# Fitting a minibinder to serine acetyltransferase

A protein surface that mixes hydrocarbon with charge poses an awkward chemical problem. Covering oily side chains is rewarding, but covering charged ones strips away their water, and a binder has to offer something in return. Our site, a patch of helix and loop on serine acetyltransferase from Coriobacteriia, has both kinds.

The target sequence: MNECFKLYKAAHACTKGPKFVRPLAGVFRHLSQFLFACHIGSQAEIGDGCLFQHNGVGCVISEKAVIGKNCEFYQHVTVGTLRGGVPIIEDDVSIGANAVLLGNIVIHKGAKIGAGAVVLCDVPESATAVGVPARIIMTSEM

The starting minibinder, 70 residues long: SEELVKMVNKIQKMLITWMIDDFLEWAQYYYETLDEEEAEEEVEEDLPALLFHISLVNKITPEIKKRILQ

The two are predicted to dock like this:
Amino acid sequence: MNECFKLYKAAHACTKGPKFVRPLAGVFRHLSQFLFACHIGSQAEIGDGCLFQHNGVGCVISEKAVIGKNCEFYQHVTVGTLRGGVPIIEDDVSIGANAVLLGNIVIHKGAKIGAGAVVLCDVPESATAVGVPARIIMTSEM
Amino acid sequence: SEELVKMVNKIQKMLITWMIDDFLEWAQYYYETLDEEEAEEEVEEDLPALLFHISLVNKITPEIKKRILQ
Repeated sequence: MNECFKLYKAAHACTKGPKFVRPLAGVFRHLSQFLFACHIGSQAEIGDGCLFQHNGVGCVISEKAVIGKNCEFYQHVTVGTLRGGVPIIEDDVSIGANAVLLGNIVIHKGAKIGAGAVVLCDVPESATAVGVPARIIMTSEM
Repeated sequence: SEELVKMVNKIQKMLITWMIDDFLEWAQYYYETLDEEEAEEEVEEDLPALLFHISLVNKITPEIKKRILQ
């Protein structure tokens, strides 16, 4: 079910090992694109326990991304560069299908990103971001 | 069979292409983040590993074909 993340872990391990094994990272990363249409940058730092629903189909995760533990990504999520910056995603974040997160922003622990949201600003801890461009909804508003 | 040999040739090409693409992506990263002299040094340090793995794939492929044709 989460086979794309296993391929990411293999590719990432190759990038952290001796330079001699690094070309194998390319094999694992491209295999994920070939099998699942999932691109997770091999250099991205992604914590344990993350779940990519539907094997991450349509996802594009920048190689510069920093992602914490136990995050959930639905299909077609983009975590990408804007003006040289890439998002930092903290632990326990849930990201809905087709969401786009760009630039030098922080998605704080426990935040929820609504499906289809275009997130260009920081999202506070446990808050929800929805819409295009996304606006922040605090739990007291829900 | 000839169909399996043809598939092995395709897999050989895919693996080599994937490794070269990764090498070029690293090279681009170096030139974007390091000065030119440092970037050239990193590329030169990455090259032996690439050539070794390409050579390994090229060396193994004929052996796989031999076993298929037995």

Nothing here has been made or tested at the bench, so every structure and binding effect is a prediction. A script chooses the mutations, and each candidate is built from and compared with the incumbent, the best design so far. Mutations always refer to the binder.

1. Relative to the starting design, H53V is predicted to bind about the same. The start has no reliable modelled position on the target, whereas this candidate rests V53, in the binder's second helix, against target P23. The contact brings no clear advantage, and the start remains the incumbent.

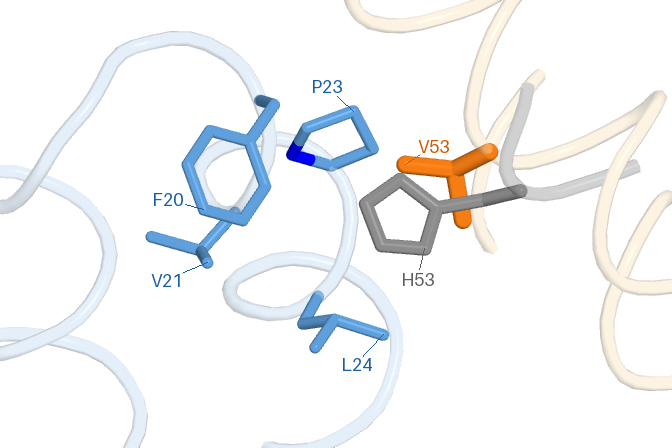
H53V near target F20, P23 and L24, with the old side chain in gray, the new one in orange and target residues in blue. The close-ups each come from a single predicted structure, whose polar contacts are dashed; a bond that most other predictions lack is treated as absent in the text.

2. For D22L, Y29L and D46H, the predicted binding verdict is unfavorable. Two acids disappear, one from each of the first two helices, and an aromatic ring becomes a leucine. Neither design docks convincingly, so contacts cannot explain the decline.

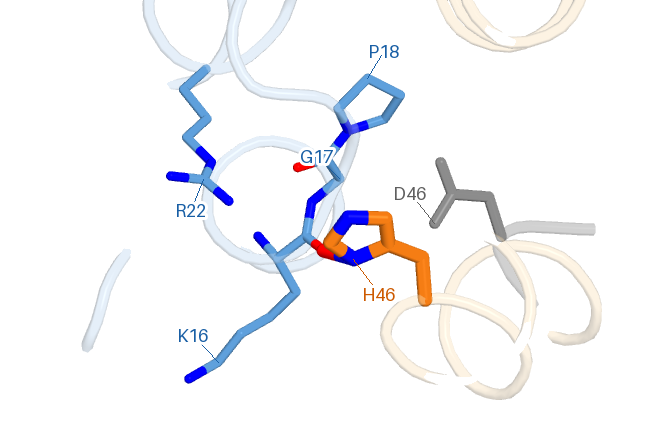
D46H near target K16, P18 and R22, with the old binder laid onto the new pose.

3. What D22E, E42A and F52Q are expected to do to binding is weaken it. They lengthen an acid in the first helix and remove an acid and a ring from the second. Again there is no trustworthy pose to interpret.

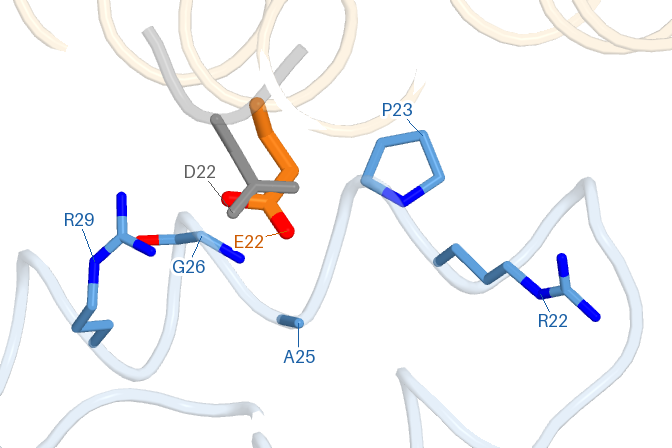
D22E near target R22, G26 and R29.

4. Compared with the incumbent, the candidate with E45K, L50F and F52R is predicted to bind worse. The second helix becomes more positive and its bulky groups are rearranged, but the placement stays uncertain and the cause unresolved.

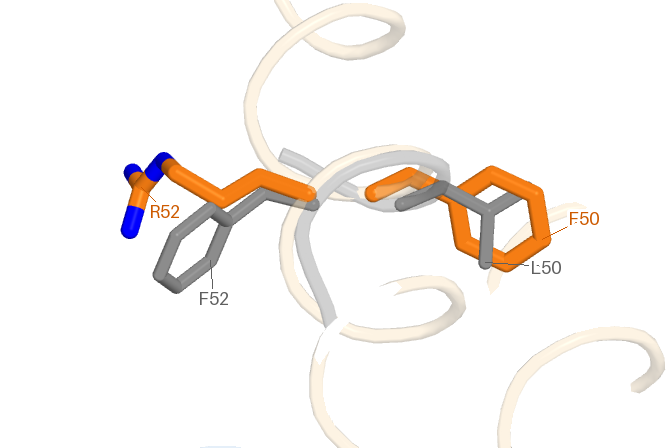
F52R and L50F, with the old binder laid onto the new pose and no target residue near enough to draw.

5. Looking at W26R, the computed verdict is favorable. The binder now has a credible pose, with R26 in the first helix lying against target R22. Two arginines may seem unlikely neighbors, but their long stems and flat tips can pack together, and arginine may suit these polar surroundings better than a rigid tryptophan. This candidate becomes the incumbent.

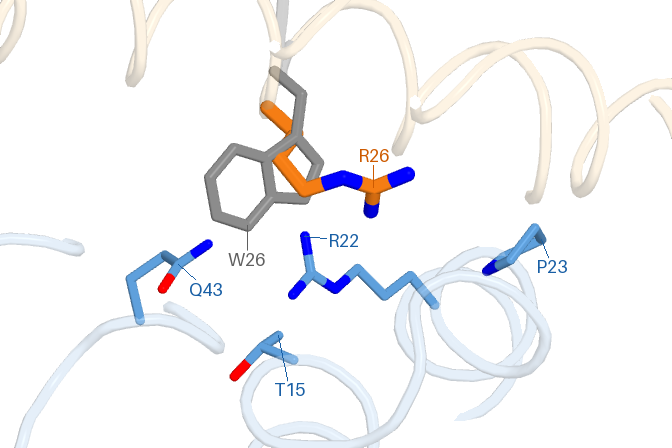
W26R near target T15, R22, P23 and Q43.

6. W18M is predicted to weaken binding sharply. In the incumbent, W18 reaches from the first helix across target V27, H30, L31 and F34; with methionine, the pose becomes unreliable. Both side chains are hydrophobic, so this patch seems to need the breadth and rigidity of the ring as well.

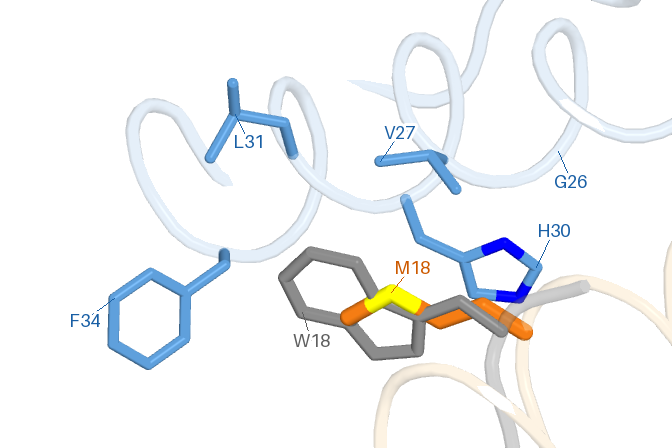
W18M near target V27, H30, L31 and F34.

7. Against the incumbent, Y29F with H53V is expected to bind better. Y29 lies on target Q43 and E63, and F29, without the hydroxyl, also reaches K64. H53 touches target F20, P23 and L24, while the smaller V53 keeps only P23. H53V was neutral alone, but in a design still carrying W26, so the credit cannot be assigned cleanly. Both mutations carry forward.

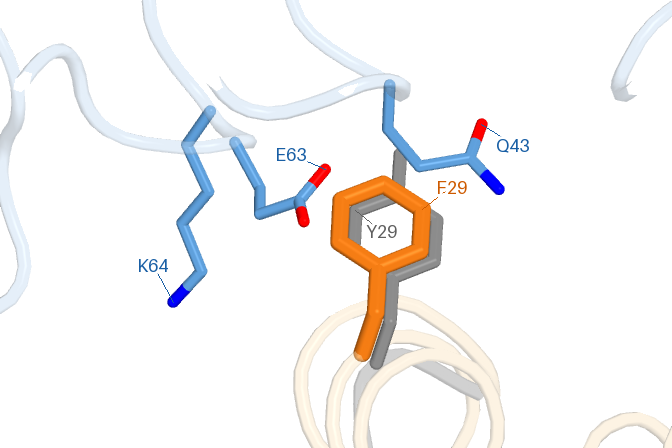
Y29F near target Q43, E63 and K64.

8. The predicted verdict on D22Q with E32A is strongly unfavorable. In the incumbent's first helix, D22 sits against target G26 and hydrogen-bonds to its backbone, while E32 packs and forms a salt bridge with target K64. With both charges gone, no dependable pose remains. Either loss could be responsible.

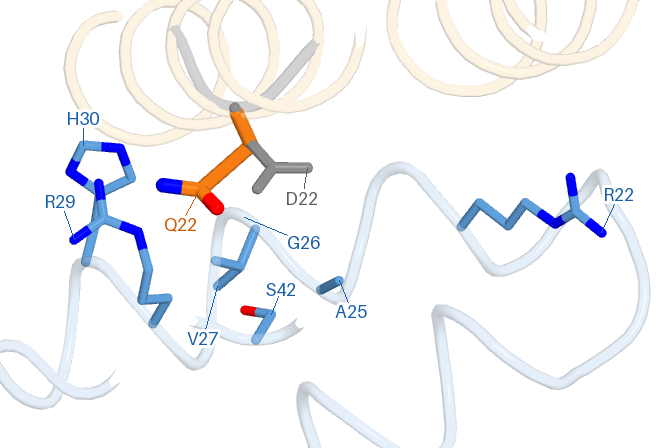
D22Q near target G26, R29 and H30, with the variant laid onto the earlier design's pose.

9. K13E, I20T and E25D are expected to strengthen binding. All lie in the first helix, where positions 13 and 20 make no lasting target contact before or after. E25 pairs with target R29 but sits near the like-charged target E63. The shorter D25 keeps the salt bridge without that close approach, and binder D22 gains its own bridge to R29. Tidier charge pairing is a plausible explanation, though no mutation is isolated. All three join the incumbent.

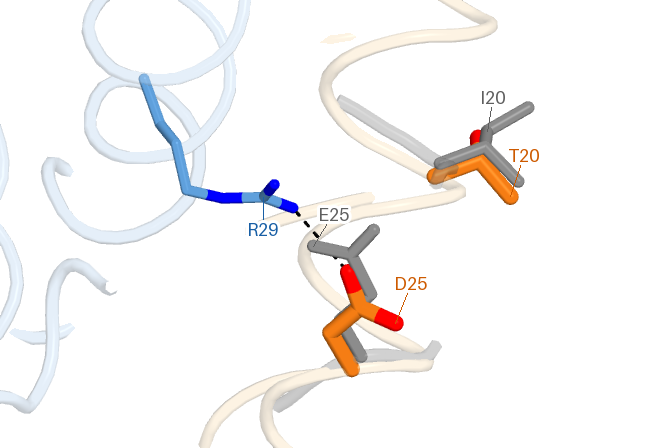
E25D and I20T, shown with target R29.

10. Relative to the incumbent, R26F is predicted to bind far worse. R26 packs against target R22 and hydrogen-bonds to its backbone, whereas F26 leaves the binder without a settled position. Phenylalanine has no side-chain donor, and tryptophan also fared worse than arginine here, suggesting that this spot favors a flexible reach with a polar tip.

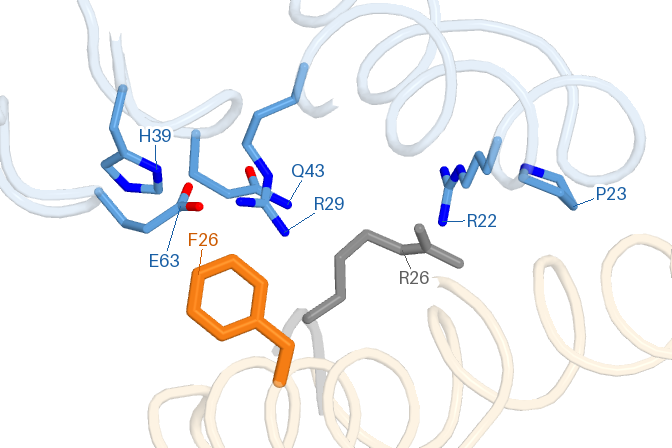
R26F near target R22, P23 and Q43, with the variant laid onto the earlier design's pose.

11. For R26N with E32L, the computed verdict is heavily unfavorable. The incumbent's contacts from R26 to target R22 and from E32 to target K64 give way to an uncertain pose. Asparagine can donate hydrogen bonds but may be too short, and leucine cannot form a salt bridge. Their effects are inseparable here.

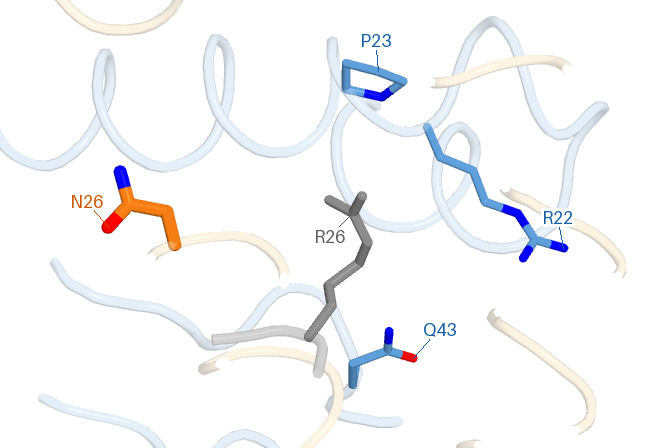
R26N near target R22, P23 and Q43, with the variant laid onto the earlier design's pose.

12. What D21W and F29N do to predicted binding is weaken it greatly. D21, in the first helix, bridges to target R29 and both touches and hydrogen-bonds to target H30; F29 covers target Q43, E63 and K64. The candidate has no reliable placement, plausibly because a ring replaces a well-paired acid while a small amide replaces a packing surface.

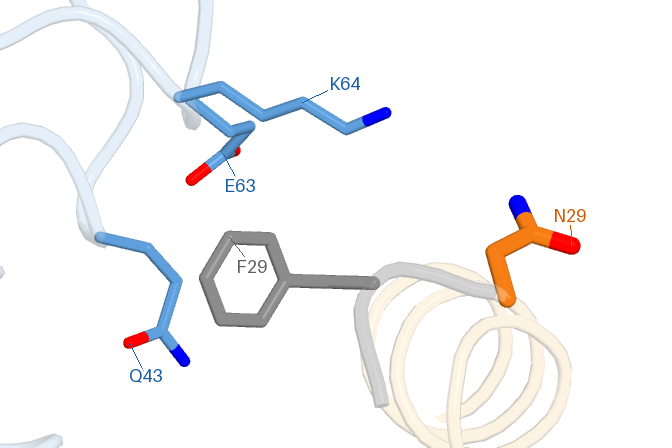
F29N near target Q43, E63 and K64, with the variant laid onto the earlier design's pose.

13. Next to the incumbent, M19R with R26N is expected to bind much worse. M19 extends from the first helix onto target P23 and V27, a nonpolar surface with little to offer a charge. Shortening R26 also puts its hold on target R22 at risk. The pose becomes doubtful, and either mutation may contribute.

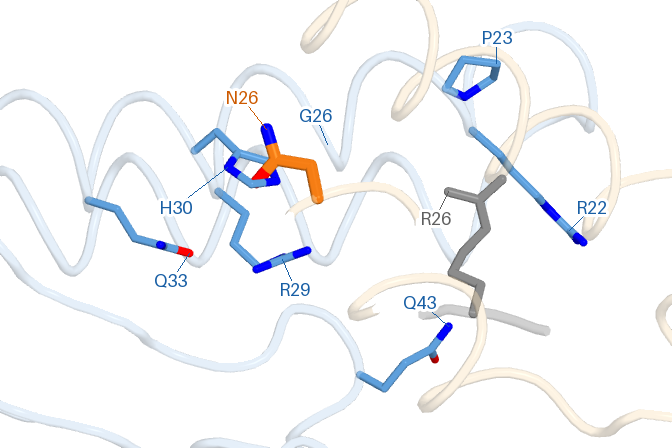
R26N near target R22, P23 and R29, with the variant laid onto the earlier design's pose.

14. Looking at F29K, E32Q and V53L, the predicted verdict is very unfavorable. The incumbent's F29 and E32 both meet target K64, and V53 touches target P23; the candidate fails to dock convincingly. Adding a positive charge and removing a negative one beside a lysine could explain this, though the larger L53 may also matter.

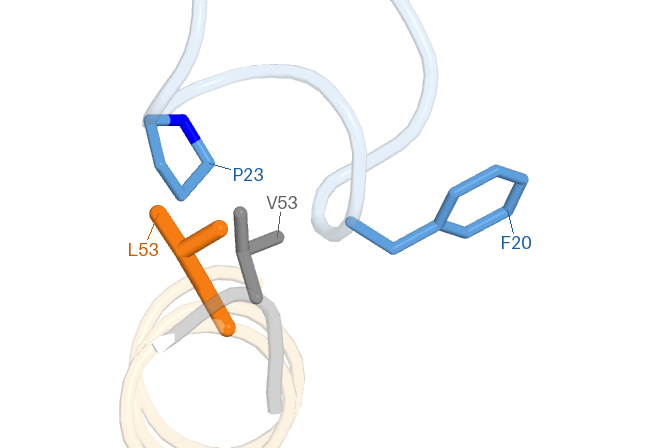
V53L near target F20 and P23, with the variant laid onto the earlier design's pose.

15. W18I with M19Y is expected to weaken binding severely. W18 and M19 together cover the target's helical face from P23 to F34, and the replacements yield no secure pose. Isoleucine, like methionine earlier, probably covers too little at position 18, which leaves the tyrosine's effect unknown.

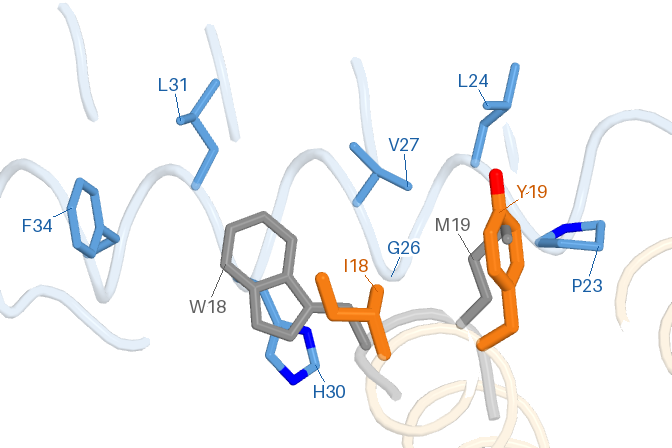
W18I and M19Y near target P23, V27, H30, L31 and F34.

16. Relative to the incumbent, the candidate with T17L, P48E and A49G is predicted to bind better. Position 17 has no persistent target contact either way. In the second helix, P48 has none either, but E48 forms a salt bridge with target K19, and removing proline may also steady the helix. A49 packs against target F20 and P23, while G49 only grazes them and K19. Binder D25 also comes close to target E63 again. The net gain belongs to the trio, and all three carry forward.

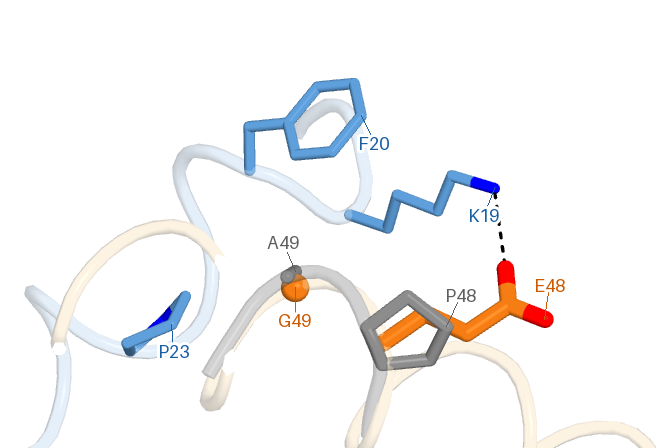
A49G and P48E near target K19, F20 and P23.

17. For L34M, the computed verdict is neutral. This binder loop position makes no sustained target contact with either side chain, which fits the lack of a clear effect. The incumbent stays.

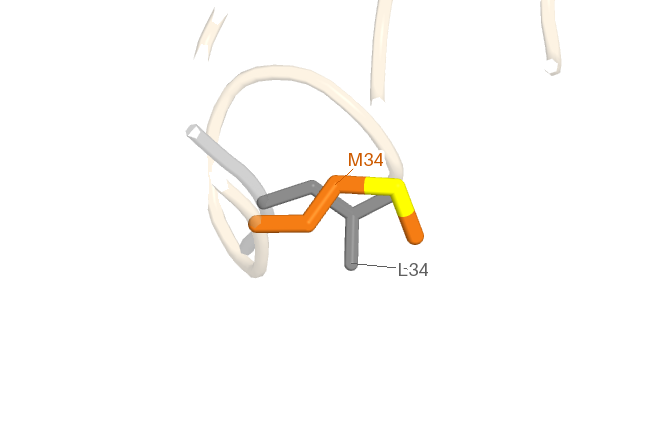
L34M, with no target residue near enough to draw.

18. M19Y, F29H and E32Y are predicted to weaken binding substantially. They disturb M19's packing on target P23 and V27, F29's on target Q43, E63 and K64, and E32's salt bridge to K64. No credible pose survives. The new rings may fit poorly or the lost charge may be decisive, but this candidate cannot say which.

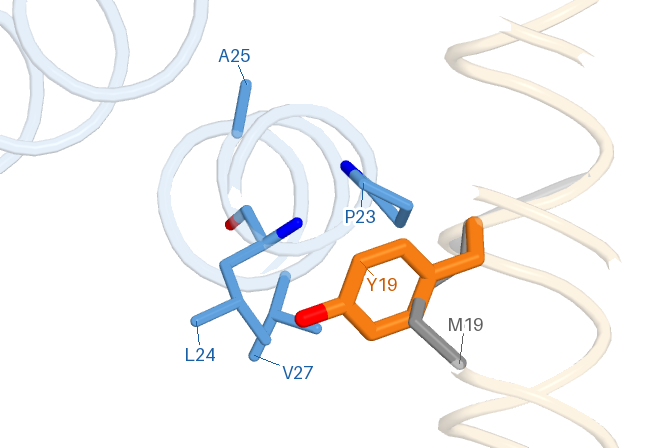
M19Y near target P23, L24 and V27, with the variant laid onto the earlier design's pose.

19. Compared with the incumbent, N9D with S55E is expected to bind about the same. Neither position, one in each of the first two helices, holds a steady target contact before or after. Binder E32 loses its packing against target K64, with little apparent cost. The incumbent is retained.

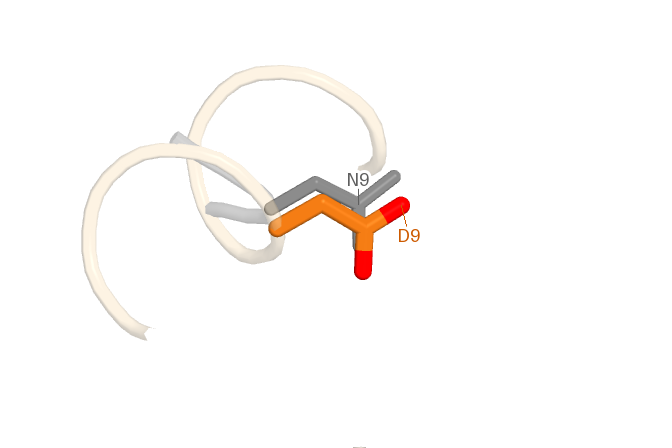
N9D, with no target residue near enough to draw.

The best design overall is candidate 16, carrying K13E, T17L, I20T, E25D, W26R, Y29F, P48E, A49G and H53V. It is predicted to bind far better than the start, and its modelled interface is well defined.

The final sequence: SEELVKMVNKIQEMLILWMTDDFLDRAQFYYETLDEEEAEEEVEEDLEGLLFVISLVNKITPEIKKRILQ

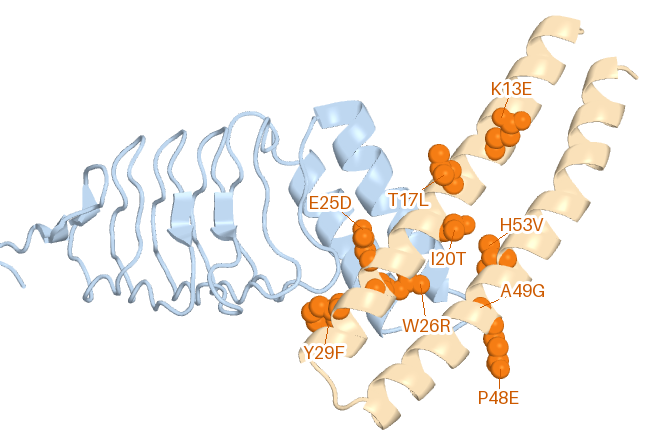
The final complex, with the target in pale blue, the binder in pale orange and side chains that differ from the start as orange spheres.

So what does this target want? The predictions favor a hydrophobic strip along its helix. Binder W18 spreads over target V27, H30, L31 and F34, supported by L15 on V27 and M19 on P23 and V27. From the second helix, binder L50 and V53 meet target P23, and F52 meets target F20.

Around that strip, the predictions favor acids facing the target's positive charges. Binder D21, D22 and D25 surround target R29, with D21 also hydrogen-bonding to target H30 and D22 to the backbone of target G26. Binder E42, E45 and D46 pair with target R22, E48 with target K19, and E32 with target K64. The match is imperfect, since D22 and D25 also lie near the negative target E63. Binder R26 packs against target R22, and F29 provides a flat surface for target Q43, E63 and K64.

The clearest things to avoid, each supported by single mutations, are giving up the tryptophan at binder position 18 and placing an aromatic ring at 26. The predictions also discourage removing the interface acids, putting charge or a ring at 19, or making 29 polar, although those warnings come from combined mutations and are less certain.